# Shaping a nanobody against a prophage regulatory protein

The target is a prophage regulatory protein-like protein from Pseudomonadota, possibly just one domain of it. Its site combines helices rich in alanine and leucine with neighbouring loops whose backbone is open to hydrogen bonding.

Target sequence: MPENHLRRPAVEAATGLSRSSLYAMMGSGDFPRPIRIGRRAVAWPESAVLAWLADRPSAVPARK

Starting nanobody: DVQLVESGGGLVQPGGSLRLSCAASGFTFSDYNVGWFRQAPGKEREFIGSITPGDGILFYAVSEKGRFTISRDNSKNTLYLQMNSLRPEDTAVYYCAAWRATPSGGLQVYWGQGTLVTVSS

Here is the predicted structure of the unmutated complex.
Amino acid sequence: MPENHLRRPAVEAATGLSRSSLYAMMGSGDFPRPIRIGRRAVAWPESAVLAWLADRPSAVPARK
Amino acid sequence: DVQLVESGGGLVQPGGSLRLSCAASGFTFSDYNVGWFRQAPGKEREFIGSITPGDGILFYAVSEKGRFTISRDNSKNTLYLQMNSLRPEDTAVYYCAAWRATPSGGLQVYWGQGTLVTVSS
Repeated sequence: MPENHLRRPAVEAATGLSRSSLYAMMGSGDFPRPIRIGRRAVAWPESAVLAWLADRPSAVPARK
Repeated sequence: DVQLVESGGGLVQPGGSLRLSCAASGFTFSDYNVGWFRQAPGKEREFIGSITPGDGILFYAVSEKGRFTISRDNSKNTLYLQMNSLRPEDTAVYYCAAWRATPSGGLQVYWGQGTLVTVSS
């Protein structure tokens, strides 16, 4: 099975994160980092992004 | 007050079809990303596909190979999963989820309780 990679627009669509949120979370280690796929191109392994999303904890309502 | 309630699960024969629904309440449904996930026995939960806010962009995991179709009806606050050509390996608890980015970074994610789909002859 070929390894599928996502460019940033697809990552934003799949996760709902903005470009600035992606940068911040990669810097803090809270989101997977991309790999180089060309001269000036990076992409994320699809499996890494989707596993990250599938593992998100449930929100707790902000009441207090 | 946020609820996501999946329905439509059950026993189906291989090759069959099944349509799951996810009824949402307690939030502005059209403002959220929504999607379907599943967890087979002994496996980690896996992503199937999602739709961005509004009548937005569909995204499917490449592993689904076009057998599943996700749609949303914002007027009914409902997310759907149409599954065709079902196989025994599709047996799992199917979850819907809704999420959006938080101002502090990360995601606010709500999960449903799940509905069991069993594919067996």

All structures and outcomes here are computed predictions, not laboratory measurements. Each step mutates the template, meaning the best design so far. Residues belong to the nanobody unless marked as the target's, and numbering is sequential along each chain.

## 1. What do Phe29 to Ser, Pro53 to Ile and Gly106 to Arg do?

Phe29 in CDR1 and Pro53 in CDR2 make no lasting contact, while Gly106 in CDR3 grazes target Leu17 and Met25. The variant comes out far behind in the prediction and is dropped. It has no reliable placement, perhaps because Phe29 or Pro53 supports loop shape.

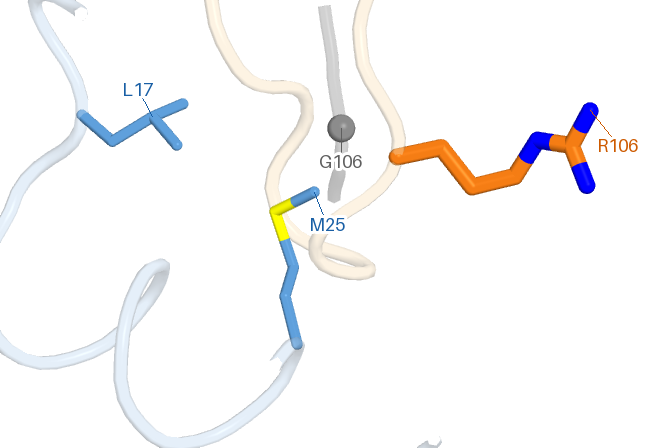
Gly106 to Arg near target Leu17 and Met25, with the old residue gray, the new orange and the target blue. These views use one predicted model apiece and draw its polar contacts as dashes; only those that persist from model to model count as bonds in the text.

## 2. How does Val109 to Phe fare?

Val109 in CDR3 rests against target Arg56 and shares a backbone hydrogen bond with target Ala59. The modelled interface improves, and Phe109 joins the template. The ring keeps both contacts and also reaches target Leu53, probably burying more nonpolar surface. Framework Val62 also meets target Asn4.

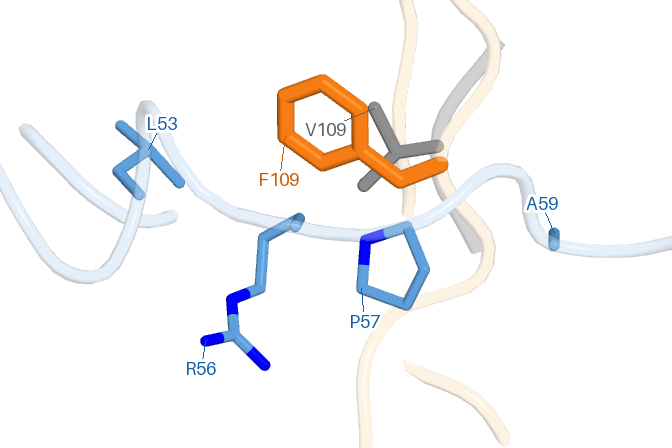
Val109 to Phe beside target Leu53, Arg56 and Ala59.

## 3. What about Asp31 to Ile, Thr52 to Ser and Gln108 to Glu?

Asp31 in CDR1 is off the interface, Thr52 in CDR2 touches target Ala13, and Gln108 in CDR3 brushes target Ala59. The prediction is about level, so the template stays. Ser52 loses the alanine contact, suggesting that it matters little.

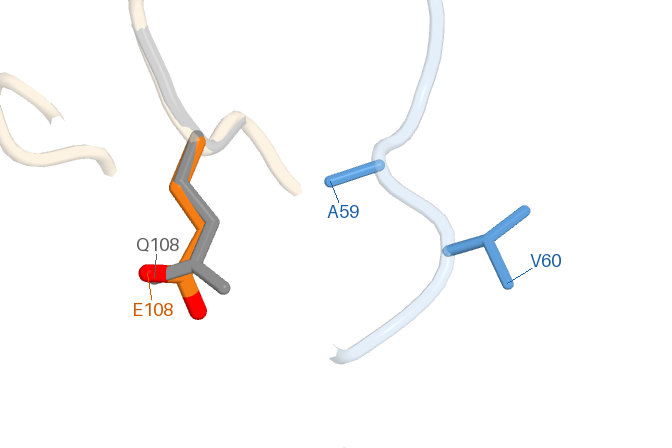
Gln108 to Glu near target Ala59 and Val60.

## 4. What follows from Ser50 to Met, Phe59 to Val and Gly105 to Lys?

In CDR2, Ser50 hydrogen-bonds to the backbone of target Ala14, and Phe59 covers target Leu6, Ala14 and Leu50. Gly105 in CDR3 skims target Leu17, Ser21 and Met25. This set is expected to hurt badly and is discarded. No dependable pose emerges; losing both a hydroxyl and an aromatic ring is a plausible cause.

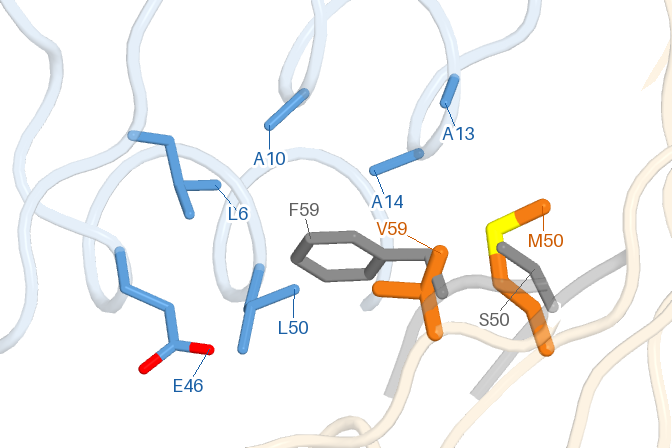
Phe59 to Val and Ser50 to Met near target Leu6, Ala14 and Leu50.

## 5. Do Val34 to Met, Ile57 to Leu and Gly106 to Arg matter?

Val34 in CDR1 has no target partner, Ile57 in CDR2 just reaches target Ala13, and Gly106 grazes target Leu17 and Met25. The prediction hardly moves, and none is kept. Leu57 and Phe59 settle against target Ala13, but contacts with target Leu50 and Leu53 thin out, so gains and losses may cancel.

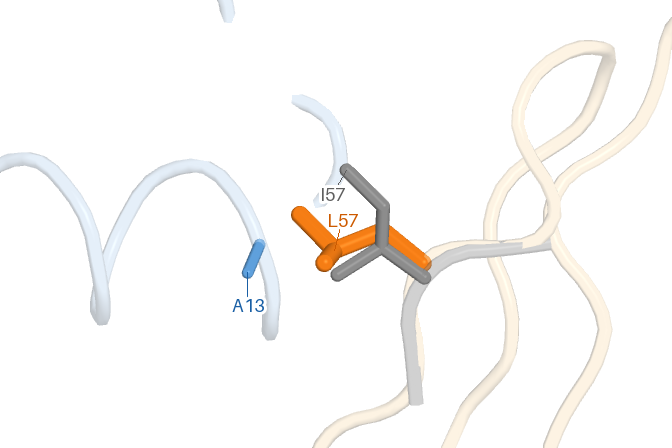
Ile57 to Leu beside target Ala13.

## 6. Where do Ala101 to Gln, Gly105 to Asn and Gln108 to Glu lead?

These CDR3 residues touch only lightly: Ala101 at target Gly16, Gly105 around target Ser21, and Gln108 at target Ala59. The variant comes out ahead in the prediction and becomes the template.

Gln101 lies against target Leu17 and hydrogen-bonds to target Ser18 and Ser21. Asn105 bonds to that same Ser21 and touches target Ala24, while Glu108 stays peripheral. Amides pair well with serine hydroxyls, which may explain the gain, though no mutation is tested alone.

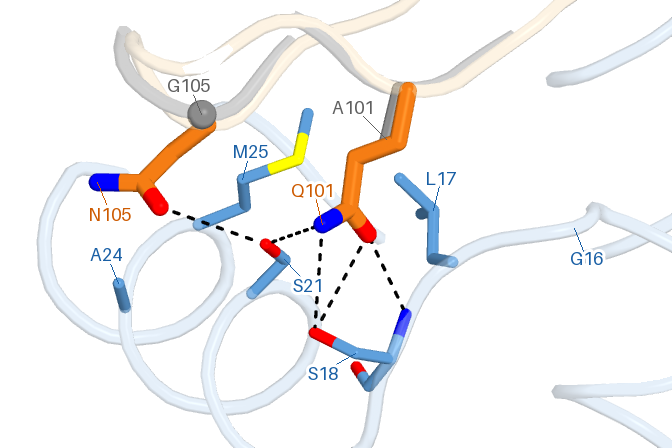
Ala101 to Gln and Gly105 to Asn near target Leu17, Ser18, Ser21 and Ala24.

## 7. What comes of Val34 to Met, Arg100 to Pro and Gly106 to Arg?

Neither Val34 nor CDR3's Arg100 holds a contact, and Gly106 still skims target Leu17 and Met25. The modelled interface improves, and all three carry forward.

Arg106 leans on target Pro57, Pro103 on target Leu17 and Asn33 on target Gly16, although a few other contacts lapse. Pro100 only brushes the target, but proline restricts the backbone and may organise CDR3. The other two mutations appeared in the neutral step 5 on a different template, so credit remains uncertain.

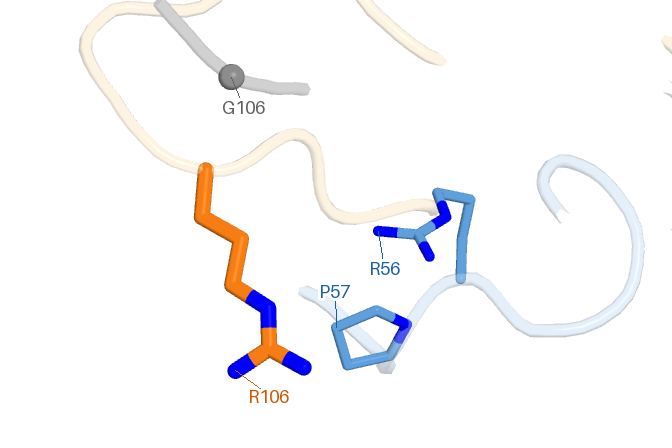
Gly106 to Arg near target Arg56 and Pro57, with the old binder overlaid on the new pose.

## 8. What does Phe109 to Ile change?

Phe109 lies against target Leu53 and Arg56, and its backbone bonds to target Pro57 and Ala59. The prediction is essentially unchanged, so Phe109 stays. Isoleucine preserves all these contacts, suggesting that hydrophobic bulk counts here more than aromaticity.

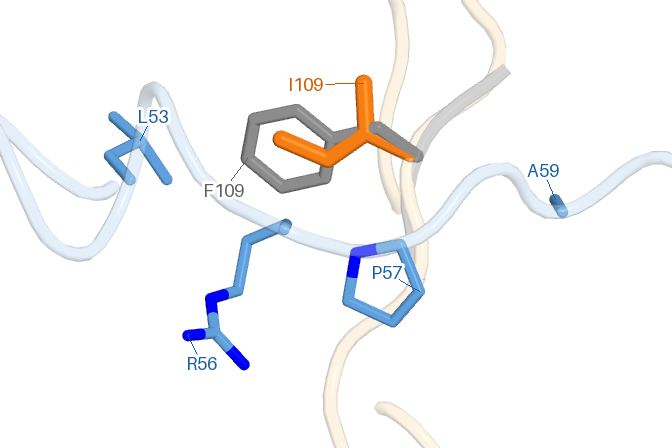
Phe109 to Ile beside target Leu53, Arg56, Pro57 and Ala59.

## 9. How do Asn33 to Arg, Pro53 to Val and Pro100 to Glu play out?

Asn33 in CDR1 touches target Gly16, Pro53 has no partner, and Pro100 grazes target Leu17. The modelled interface deteriorates sharply, and the template stands. Arg33 gains a hydrogen bond to the backbone of target Ala13, but Ser50 loses its bond and Trp99 stops resting on target Thr15. Removing two prolines may loosen the loops.

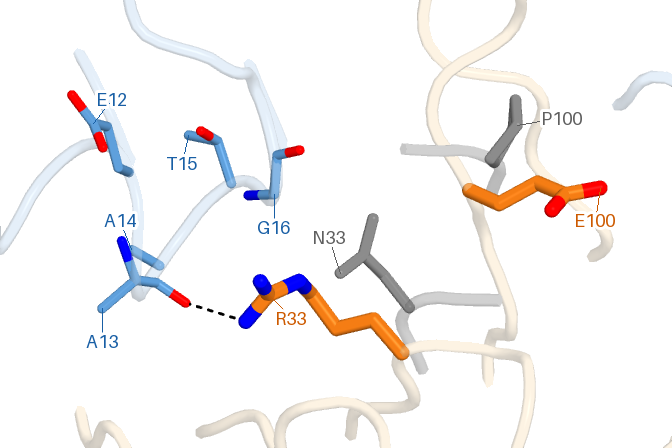
Asn33 to Arg and Pro100 to Glu near target Ala13, Thr15 and Gly16.

## 10. Does Asp55 to Ser make a difference?

Asp55 in CDR2 sits clear of the target. The prediction stays about even, and Asp55 remains. Serine makes no contact either, which probably explains the indifference.

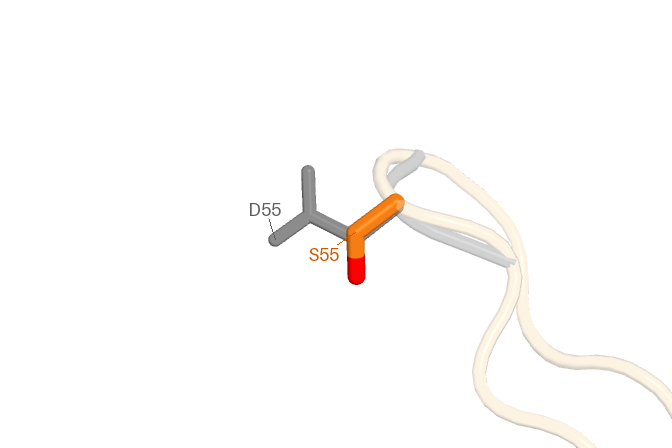
Asp55 to Ser, with no target residue near enough to draw.

## 11. What happens with Asn33 to Arg, Leu58 to Ala and Gln101 to Glu?

Asn33 meets target Gly16, Leu58 in CDR2 has no contact, and Gln101 now only skims target Gly16 through Ser18, plus Ser21. The variant comes out behind in the prediction and is set aside. Glu101 withdraws from the serines, and Arg106 leaves target Pro57. As in step 9, Arg33 bonds to the target backbone while Trp99 loses packing, so the arginine may crowd it.

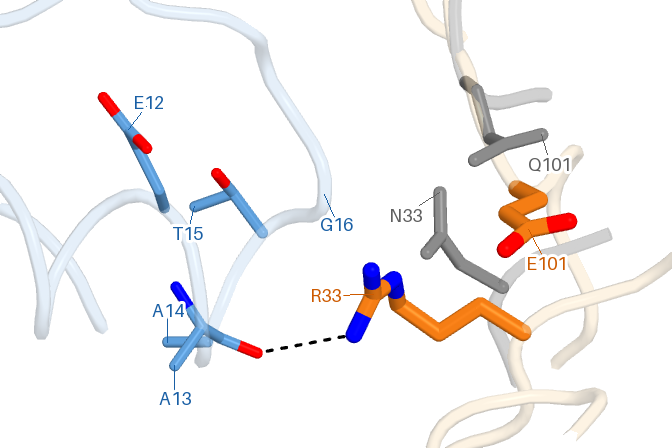
Asn33 to Arg and Gln101 to Glu near target Ala13, Thr15 and Gly16.

## 12. What do Phe59 to Tyr, Trp99 to Arg and Glu108 to Phe bring?

Phe59 covers target Leu6, Ala13 and Ala14. In CDR3, Trp99 hydrogen-bonds to the backbone of target Thr15, and Glu108 touches target Pro57 and Ala59. The combination is expected to hurt severely and is not kept. The nanobody cannot be placed with confidence, possibly because a new hydroxyl and charge suit this largely nonpolar patch poorly.

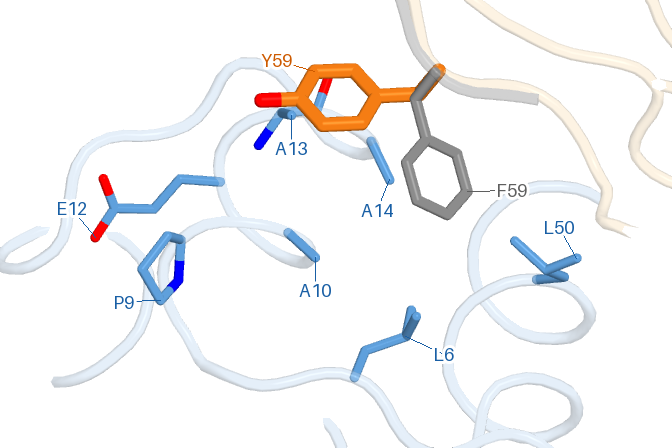
Phe59 to Tyr, overlaid on the template's pose, near target Leu6, Ala13 and Ala14.

## 13. How about Phe59 to Arg, Arg106 to Lys and Leu107 to Ile?

Phe59 occupies the same patch, Arg106 meets target Pro57, and Leu107 in CDR3 nestles among target Leu17, Trp52 and Arg56. The variant falls far behind in the prediction, leaving the template intact. There is no trustworthy pose to inspect, but putting charged Arg59 against nonpolar residues is the likeliest problem.

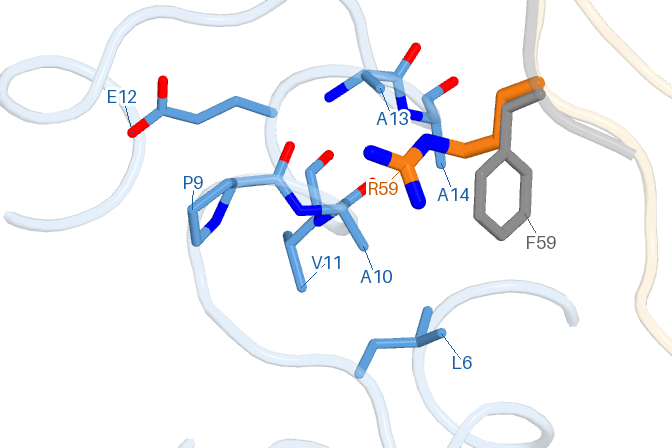
Phe59 to Arg, overlaid on the template's pose, near target Leu6, Ala13 and Ala14.

## 14. What is the effect of Phe59 to Leu, Leu107 to Phe and Phe109 to Tyr?

These residues rest on target Leu6, Leu17 and Leu53 respectively, among others. The modelled interface deteriorates greatly, and none is adopted. Leu59 loses target Leu6 and Ala13 while reaching target Leu50. Phe107 adds target Thr15, and Tyr109 bonds to the backbone of target Leu53. Yet Asn33, Val62 and Trp111 each lose a contact, hinting that the altered shapes disturb the wider fit.

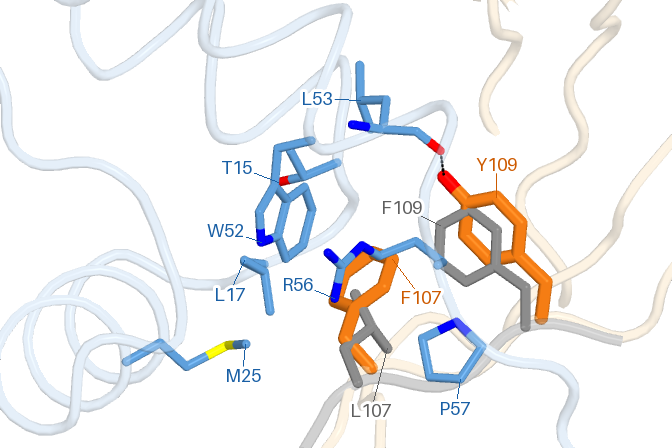
Phe109 to Tyr and Leu107 to Phe among target Leu17, Trp52, Leu53 and Arg56.

## 15. What does Pro103 to Asn do?

Pro103 in CDR3 sits against target Leu17. The mutation is expected to hurt, so proline stays. Asn103 hydrogen-bonds to target Ser21, but Arg106 loses target Pro57 and Leu107 loses target Arg56. The proline probably positions this stretch of loop.

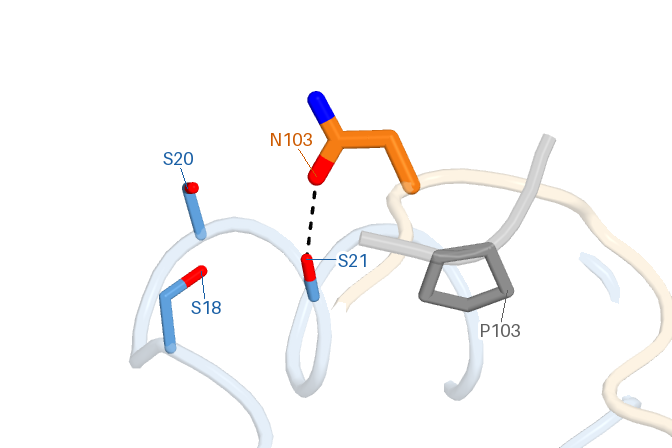
Pro103 to Asn near target Ser18, Ser20 and Ser21, with the old binder overlaid on the new pose.

## 16. How do Thr52 to Ser, Ile57 to Leu and Gln101 to Arg fare?

Thr52 and Ile57 both brush target Ala13, while Gln101 lies lightly by target Ser18 and Ser21. The variant comes out far behind in the prediction, lacks a convincing pose and is dropped. Ser52 and Leu57 each appeared in neutral steps, so suspicion falls on the long, charged Arg101.

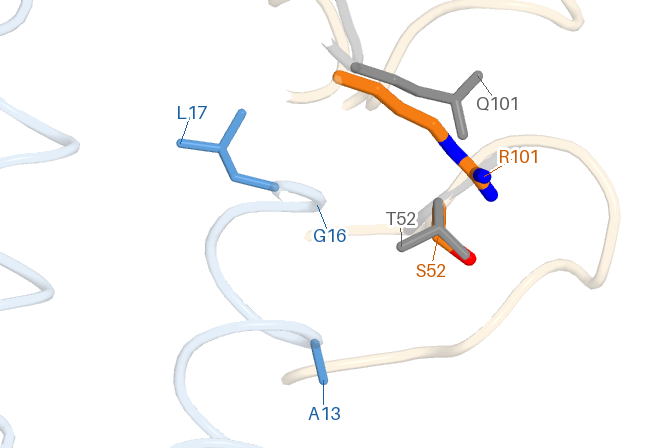
Gln101 to Arg and Thr52 to Ser, overlaid on the template's pose, near target Ala13, Gly16 and Leu17.

## What this target wants

The best design is the template from step 7: DVQLVESGGGLVQPGGSLRLSCAASGFTFSDYNMGWFRQAPGKEREFIGSITPGDGILFYAVSEKGRFTISRDNSKNTLYLQMNSLRPEDTAVYYCAAWPQTPSNRLEFYWGQGTLVTVSS

It carries Val34 to Met, Arg100 to Pro, Ala101 to Gln, Gly105 to Asn, Gly106 to Arg, Gln108 to Glu and Val109 to Phe. It comes out far ahead of the start in the prediction, with moderate confidence in its interface.

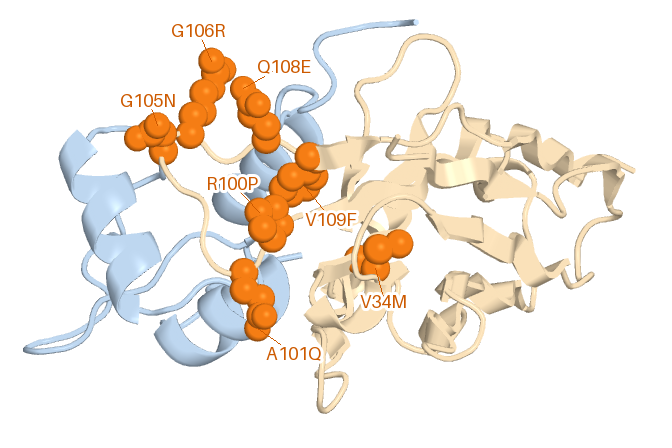
The final complex, with the target pale blue, the nanobody pale orange and mutated side chains as orange spheres.

The predictions favor hydrophobic contacts from Phe59, Trp99, Leu107 and either Phe or Ile at 109. Framework Phe37, Phe47 and Trp111, never varied, cover the target helix around Leu53 and Ala54. Arg45, Ser50, Trp99, Trp111 and the main chain at 62 and 109 hydrogen-bond to the target's backbone. In CDR3, the favored design has neutral amides at 101 and 105 and prolines at 100 and 103, though of these only Pro103 is tested alone.

The predictions disfavor every set that replaces Phe59 or Pro53, puts arginine at 33 or gives 101 a charge, always alongside other mutations. They also argue against adding a hydrogen bond at the expense of existing packing.